A tyrosine sits just past a leucine-rich stretch of loop on the target, a bacterial protein containing a type I restriction-modification DNA specificity domain. What should a 65-residue helical minibinder offer such a surface?

The target sequence: MAMNEKVVMVSNGYDRIDGRNAYQSDIKSLTLGEPVLDENKKMQIAAQIWKTGKDGKLFLAQELPIHQVFDLMIFLSRTLLYFKDAYRLPLLYDPEKPTVERIGVQGGVLPVEVCTDNPNINEDIKAFAQSLNDIGELIGERQRVLSRILEELELY

The starting binder: MSLKEQAKRAYKAIDDPNDDEALDRLADLLRRLLDAGRDEDAGAVARQFREKHGPEALRRLVRRV

Modelled complex:
Amino acid sequence: MAMNEKVVMVSNGYDRIDGRNAYQSDIKSLTLGEPVLDENKKMQIAAQIWKTGKDGKLFLAQELPIHQVFDLMIFLSRTLLYFKDAYRLPLLYDPEKPTVERIGVQGGVLPVEVCTDNPNINEDIKAFAQSLNDIGELIGERQRVLSRILEELELY
Amino acid sequence: MSLKEQAKRAYKAIDDPNDDEALDRLADLLRRLLDAGRDEDAGAVARQFREKHGPEALRRLVRRV
Repeated sequence: MAMNEKVVMVSNGYDRIDGRNAYQSDIKSLTLGEPVLDENKKMQIAAQIWKTGKDGKLFLAQELPIHQVFDLMIFLSRTLLYFKDAYRLPLLYDPEKPTVERIGVQGGVLPVEVCTDNPNINEDIKAFAQSLNDIGELIGERQRVLSRILEELELY
Repeated sequence: MSLKEQAKRAYKAIDDPNDDEALDRLADLLRRLLDAGRDEDAGAVARQFREKHGPEALRRLVRRV
């Protein structure tokens, strides 16, 4: 599926800034506009990720309503905060109380949980924490940029 | 008295979570538990400390570990 008249905003050249994947990333463009994949959801605003296929043409790889993009970022951000405390204490979580954070949104609660039904969770959570540390510069830059823009939005 | 029991007594003795000397003592015991491979014991004591004094206090403790 190619870009069409439903696209309102575009950011080209994402592949140049995709961290360790820079200039090799298959993600080329980010767009905002009307939903492309679900014509029954008119009046919604969606975010789209466009990739380059084997034929060199762009195709729509992923589409989300923009509020779900924010929800994913909230989930990620609460996870990062948890690992600030768990960084030096990898087994801080309580195996009997796996919920480590709760996010209030739209009058409901979205829990953030350690996956205790994973039999290897103690090894996996240590490896995950190490991976977060290894890419800390990459995440920190993007987090700082996003935080400043969100502060500007709050002024309005 | 075991290292775990020493750590539990240390956290229970803390009334003021801003007491630097008390936090340093607890942090040293947690570090010693971690050095001994007792990660679960260190986690449990730290979790109990968080339940008593809250997440802000835990951040101050963890920075010392």

That tyrosine is the target's Tyr93, preceded by Leu89, Pro90, Leu91 and Leu92 and followed by Asp94. Nearby helices supply Asp85 and Lys126. Every target residue discussed is numbered above 65, and every lower number belongs to the binder. Nothing here is measured in a lab: structures and outcomes alike are computed. Each design is made from, and compared with, the best so far, called the parent.

## An amide at 39

Which way does D39N move binding? Downward, by prediction. In the parent, Asp39 of the binder's third helix rests against Leu91 and forms a salt bridge with the target's Lys126. Asparagine keeps the shape but drops the charge, so losing that bridge is a reasonable explanation, though the variant cannot be placed reliably on the target.

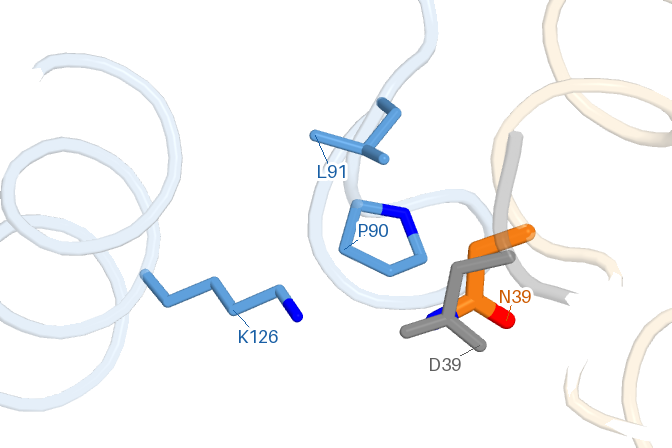
D39N near Pro90, Leu91 and Lys126, with the old side chain gray, the new one orange and target residues blue. Here and below, any dashes link polar atoms that lie close in one sampled model; a bond that most other predictions lack is treated as absent in the text.

## Positions 34 and 42

Which binds more strongly, the parent or the design with L34S and A42V? The parent is predicted to. Leu34, in the second helix, lies against the target's Leu89, which Ala42 in the third only grazes. Serine may give up useful nonpolar contact, but the new pose is uncertain and the two mutations cannot be separated.

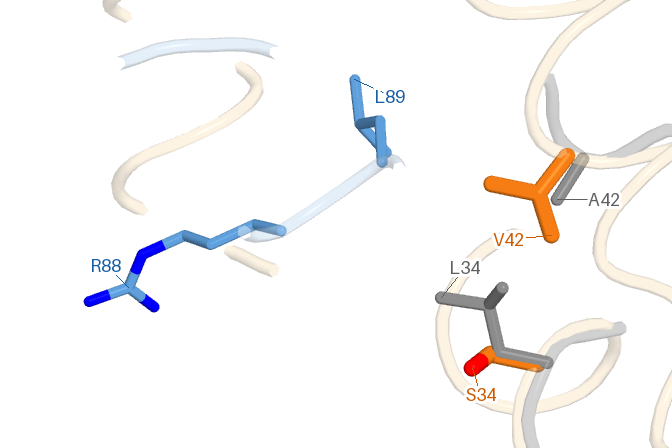
L34S and A42V beside the target's Arg88 and Leu89.

## Methionine at 40

Should E40M be avoided? Not necessarily, since it is computed to be about neutral. Glu40, in the third helix, leans on Leu91, something methionine could plausibly do too. No dependable pose confirms this, but the negative charge seems dispensable. The parent stays.

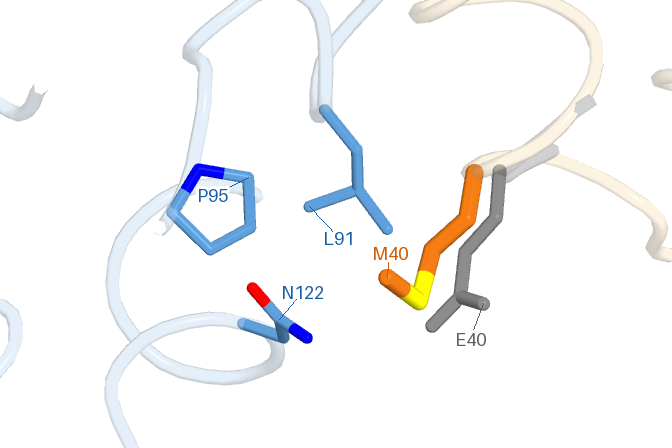
E40M with the target's Leu91, Pro95 and Asn122.

## Positions 39 and 46

What do D39L and A46D do to binding? They are predicted to weaken it. Leucine cannot pair with Lys126, and aspartate puts a charge where Ala46 brushes Leu89 and Leu92. Either could be costly, and the modelled complex is too uncertain to say which.

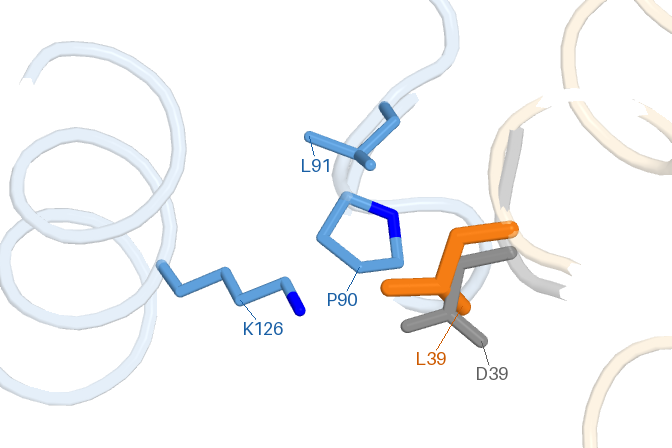
D39L laid onto the parent's pose, near Pro90, Leu91 and Lys126.

## Across two helices

How does a design with A42R, R47Y, L58N and R59K rank? Below the parent in predicted binding. Arg47, in the third helix, hydrogen-bonds to the backbone of Leu92 and Tyr93, lies against Tyr93 and Asp94, and forms a salt bridge with the latter. In the fourth helix, Leu58 touches Asp85 and Arg59 pairs with its charge. All three change while a bulky charge arrives beside Leu89, and without a trustworthy pose no single mutation can be blamed.

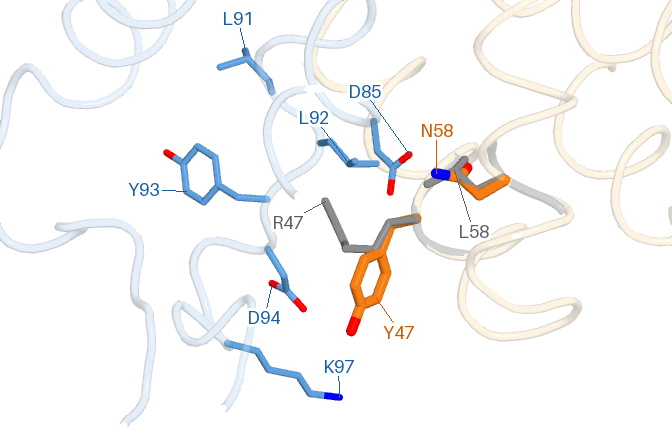
R47Y and L58N laid onto the parent's pose, near Asp85 and Leu91 through Asp94.

## Positions 40, 42, 46 and 59

Is the combination of E40D, A42L, A46S and R59K one to avoid? Yes, predicted binding drops. Both charges survive, but with altered reach toward Leu91 and Asp85, while the alanines near Leu89 become larger or more polar. The pose is unresolved, so the cause is too.

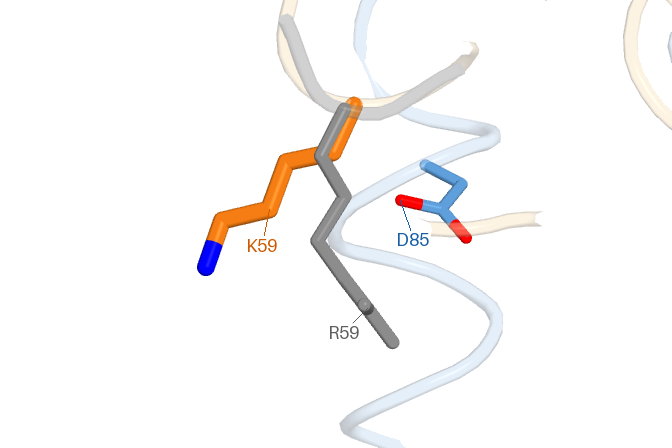
R59K laid onto the parent's pose, beside Asp85.

## A pair of aromatic rings

Does binding rise or fall with L34F, A46V, R47W and R59N? It is expected to fall. Three larger hydrophobic groups go in along the loop, and the arginines that paired with Asp94 and Asp85 are both gone. Crowding or lost charge pairing could be responsible, but no reliable structure distinguishes them.

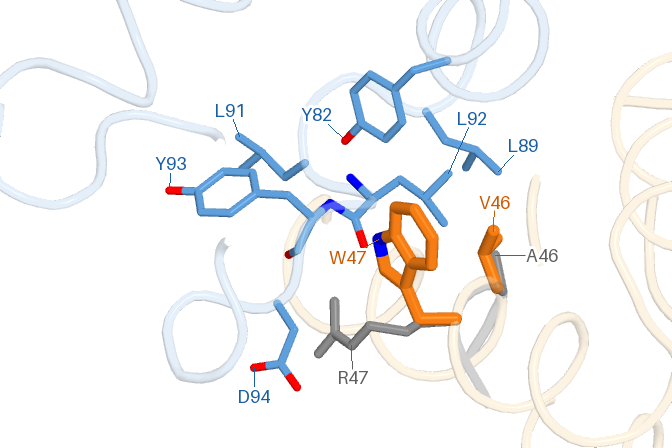
R47W and A46V laid onto the parent's pose, near Leu89, Leu92, Tyr93 and Asp94.

## The second and fourth helices

Which is stronger, the parent or the design with L34H, L58Y, R59M and V62F? The computation favors the parent. Methionine cannot keep Arg59's bridge to Asp85, and rings replace three aliphatic side chains, including Val62, which only skims Asp85 and Leu89. They may fit poorly, though the variant's placement is too doubtful to tell.

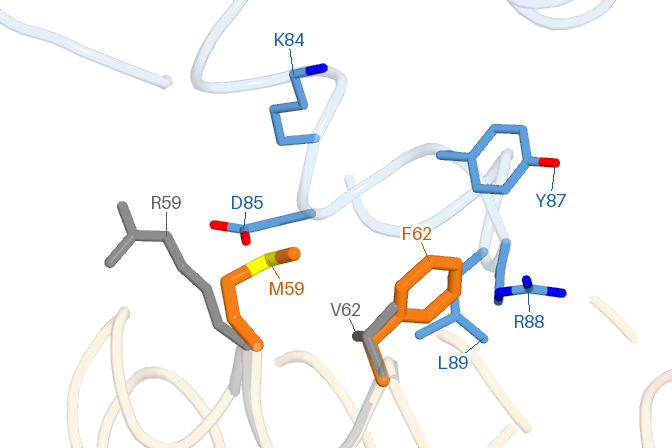
R59M and V62F laid onto the parent's pose, near Asp85, Tyr87, Arg88 and Leu89.

## Positions 40 and 58

Should we steer clear of E40T with L58H? Yes, binding is predicted to decline. Threonine offers less reach toward Leu91, and histidine puts a polar ring where leucine met Asp85. With no firm pose, the loss stays unexplained.

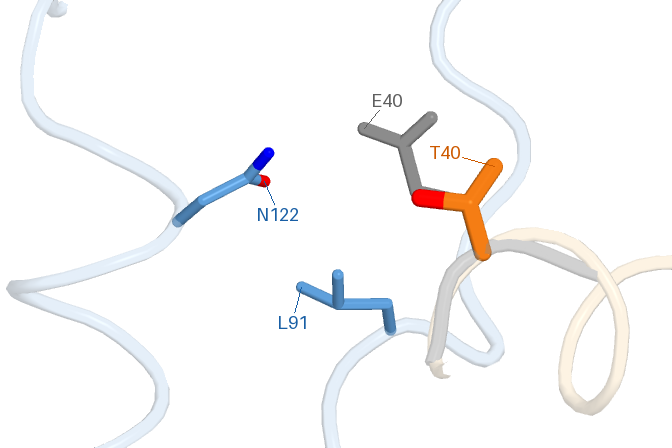
E40T laid onto the parent's pose, with Leu91 and Asn122.

## Glutamate at 39

In which direction does D39E shift binding? Neither, as far as the prediction shows. Glutamate keeps the Lys126 salt bridge and the Leu91 contact, and also touches Pro90. Set beside D39N, this suggests that charge matters more here than exact length. Asp39 is retained.

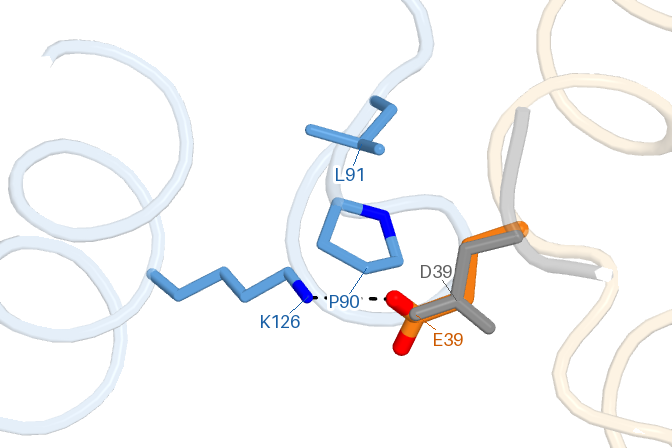
D39E with the target's Pro90, Leu91 and Lys126.

## Along the third helix and beyond

How do G43A, A46R, R47Y and V62A together compare with the parent? The parent is modelled as the stronger binder. Gly43 and Ala46 sit just within reach of the loop's leucines, so enlarging them, especially to arginine, might hold the helix away. Arg47's bonds and Val62's light contact are at stake too, and the uncertain pose leaves the cause open.

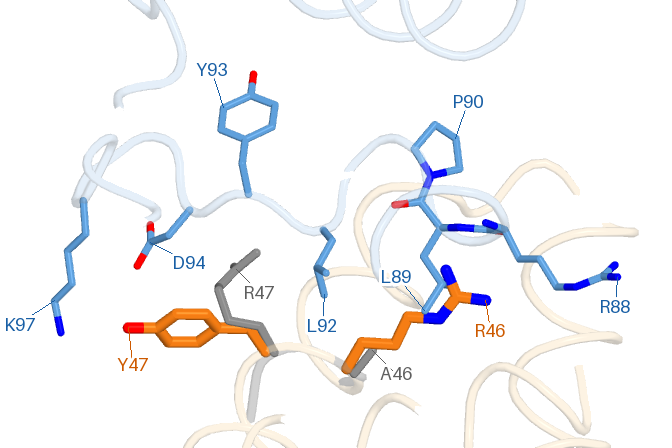
R47Y and A46R laid onto the parent's pose, along the loop from Arg88 to Lys97.

## Asparagine at 43

Is G43N best avoided? Yes, it lowers predicted binding. Gly43 lightly touches Leu91 and Leu92 with no side chain at all. The variant has no dependable pose, but as this is the only mutation, we can infer that the spot suits a polar side chain poorly, perhaps for lack of room.

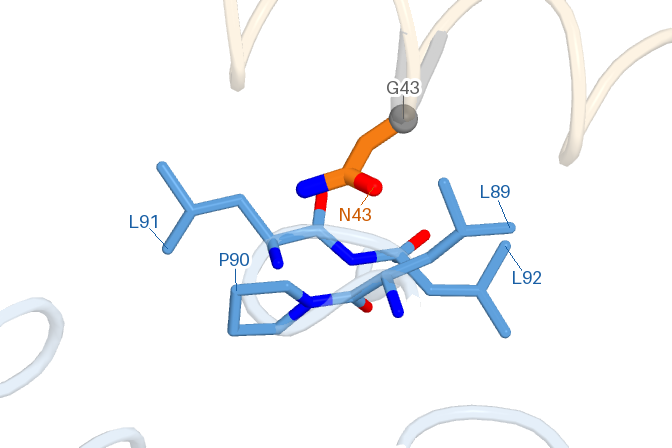
G43N laid onto the parent's pose, beside Leu89, Pro90, Leu91 and Leu92.

## Tyrosine at 47

Which way does binding go with R47Y alone? Sharply upward, by prediction, and this design becomes the parent. Arginine's salt bridge to Asp94 and its backbone hydrogen bonds give way to a ring that lies against Leu92, Tyr93 and Val100 and hydrogen-bonds to the backbone of Thr99. Tyrosine seems to suit a nonpolar patch with a polar edge.

Elsewhere, Asp39 gains contact with Pro90, Ala46 settles on Leu89 and Gln48 hydrogen-bonds to Asp94, while Leu34 loses its hold on Leu89. Both earlier designs containing R47Y fared worse, so their other mutations evidently masked its benefit.

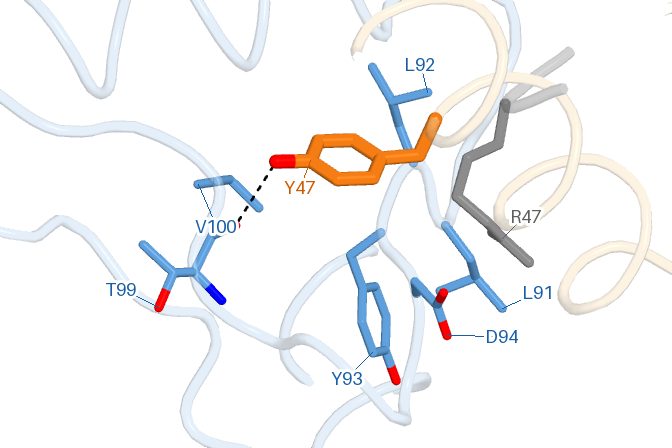
R47Y among the target's Leu92, Tyr93, Asp94, Thr99 and Val100.

## Arginines at 40 and 55

Which binds more strongly, the new parent or the design adding E40R and P55R? The variant is predicted to, and both mutations carry forward. Glu40 touched Leu91 and hydrogen-bonded to Asn122. Arg40 instead lies along Leu91, Tyr93 and Pro95, hydrogen-bonding to the backbone of the first two and to Tyr93's side chain. In the fourth helix, Pro55 hardly reached Asp85, whereas Arg55 forms a salt bridge with it, despite the like charge of the target's Arg78 nearby. Either arginine could account for the gain.

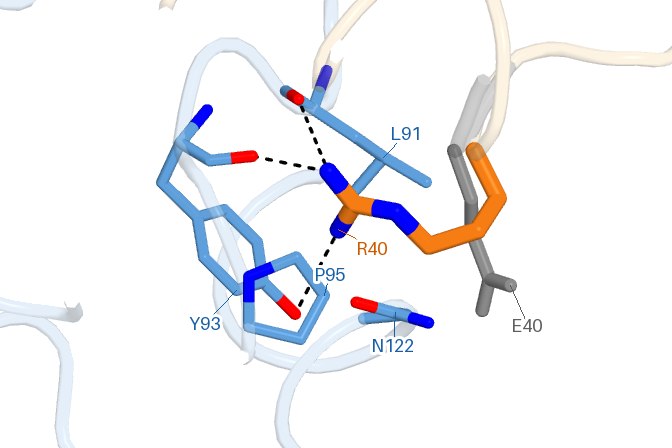
E40R with the target's Leu91, Tyr93, Pro95 and Asn122.

## Across three helices

Should L34I, A42V, A44K and R63S be avoided as a set? No, they boost predicted binding, and all four enter the parent. Ile34 and Val42 both press on Pro90, where their predecessors only brushed the loop, and branched nonpolar groups plausibly suit the proline ring. Ala44 made glancing contacts, while Lys44 lies against Asp94 and forms a backbone-to-backbone hydrogen bond with Tyr93. Arg63 had no steady partner, but Ser63 makes a backbone hydrogen bond with Arg88.

Gly43 also bonds to Tyr93's backbone and Val62 meets Leu89, while Arg40 loses its backbone bonds and its Leu91 contact. The helix appears to sit more snugly on the loop, though the credit belongs to the set.

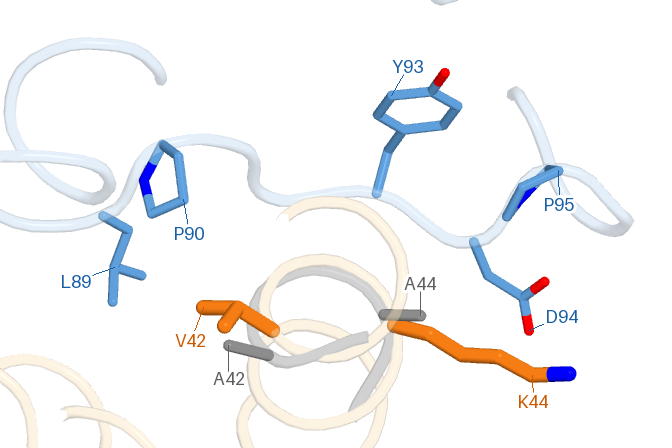
A44K and A42V beside Leu89, Pro90, Tyr93, Asp94 and Pro95.

## Positions 39 and 47

What happens to binding with D39E and Y47I? It deteriorates sharply in the prediction. Glu39 keeps all of aspartate's contacts. Ile47 still touches Leu92 and Tyr93, but loses Asp94, Val100 and the hydrogen bond to Thr99. The backbone bonds at Gly43, Lys44 and Ser63 vanish too, although Arg40 gains contact with Pro95. Since D39E was neutral in an earlier parent, Y47I is the likelier cause, suggesting that hydrophobicity alone is not enough at 47.

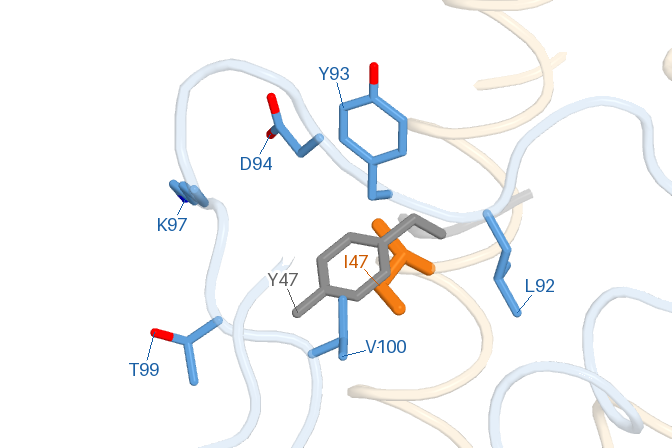
Y47I with the target's Leu92, Tyr93, Asp94, Thr99 and Val100.

## Positions 39 and 55

Where does the design with D39L and R55H rank? Far below the parent in predicted binding. Leucine cannot bridge to Lys126, and histidine, shorter and mostly uncharged, is a poor substitute opposite Asp85. No reliable pose emerges and the effects cannot be divided, but every design that removes the charge at 39 has lost ground.

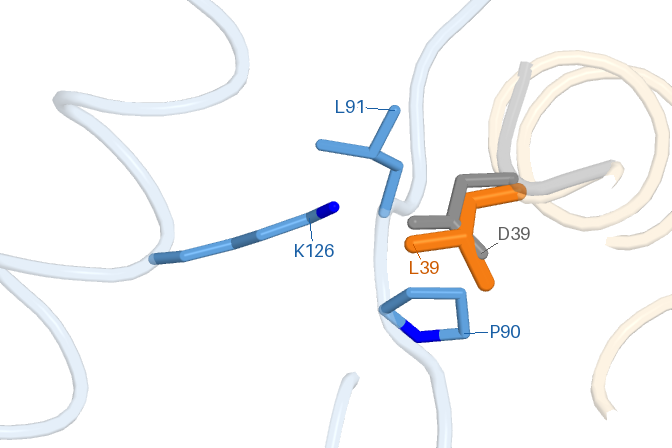
D39L laid onto the parent's pose, near Pro90, Leu91 and Lys126.

## Glutamate at 47

Should Y47E be avoided? Yes, predicted binding falls steeply. The variant cannot be placed with confidence, but glutamate would remove the ring from Leu92, Tyr93 and Val100 and bring a negative charge near Asp94. Both plausibly hurt.

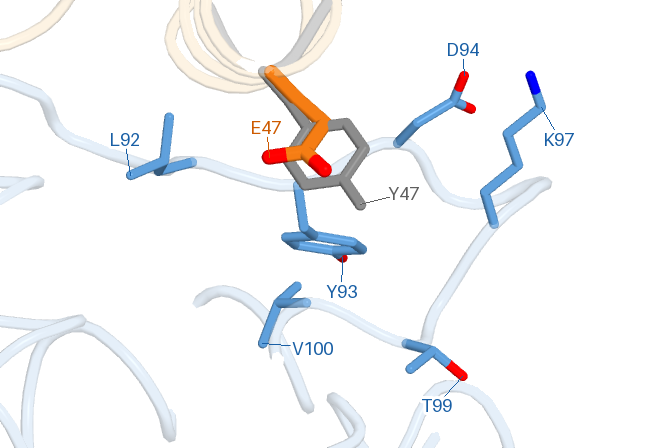
Y47E laid onto the parent's pose, near Leu92, Tyr93, Asp94, Thr99 and Val100.

## What does this target want?

The best design carries L34I, E40R, A42V, A44K, Y47 from R47Y, P55R and R63S. It has a confidently modelled interface and is predicted to bind far better than the start.

Its sequence: MSLKEQAKRAYKAIDDPNDDEALDRLADLLRRLIDAGRDRDVGKVAYQFREKHGREALRRLVSRV

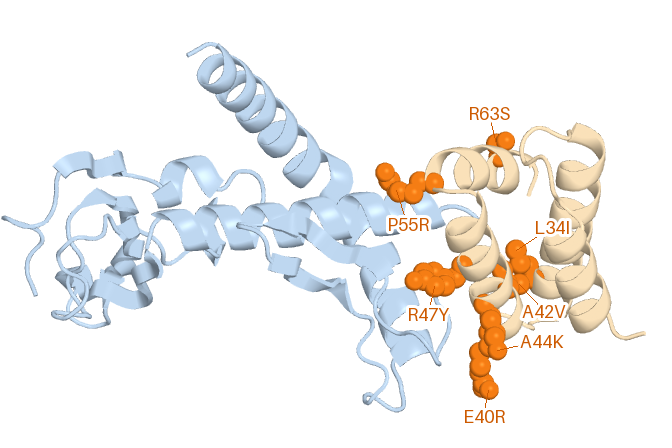
The final complex, with the target pale blue, the binder pale orange and side chains that differ from the start as orange spheres.

Above all, the predictions favor tyrosine at binder position 47, with its ring against Leu92, Tyr93 and Val100 and a hydrogen bond to Thr99's backbone. They also favor an acidic side chain at 39, facing Lys126, and glycine at 43, where the helix comes close enough for the backbones of Gly43 and Lys44 to bond with Tyr93.

The remaining support comes from mutations made in groups or from modelled contacts alone. Branched nonpolar residues at 34 and 42 cover Pro90, Leu58 meets Leu92, and Val62 lies against Tyr87, Arg88 and Leu89. Around them, Arg55 pairs with Asp85, Arg50 pairs with Glu101 and bonds to Val100's backbone, and Ser63 makes a backbone bond with Arg88. Position 40 looks more tolerant.

The predictions argue against removing the charge at 39, putting asparagine at 43, or trading Tyr47 for a shorter aliphatic or acidic residue. Replacing Ala46 also looks risky, though it is never changed alone. What they favor overall is a helix lying close against the target's loop, with nonpolar contact in the middle and matched charges at the edges.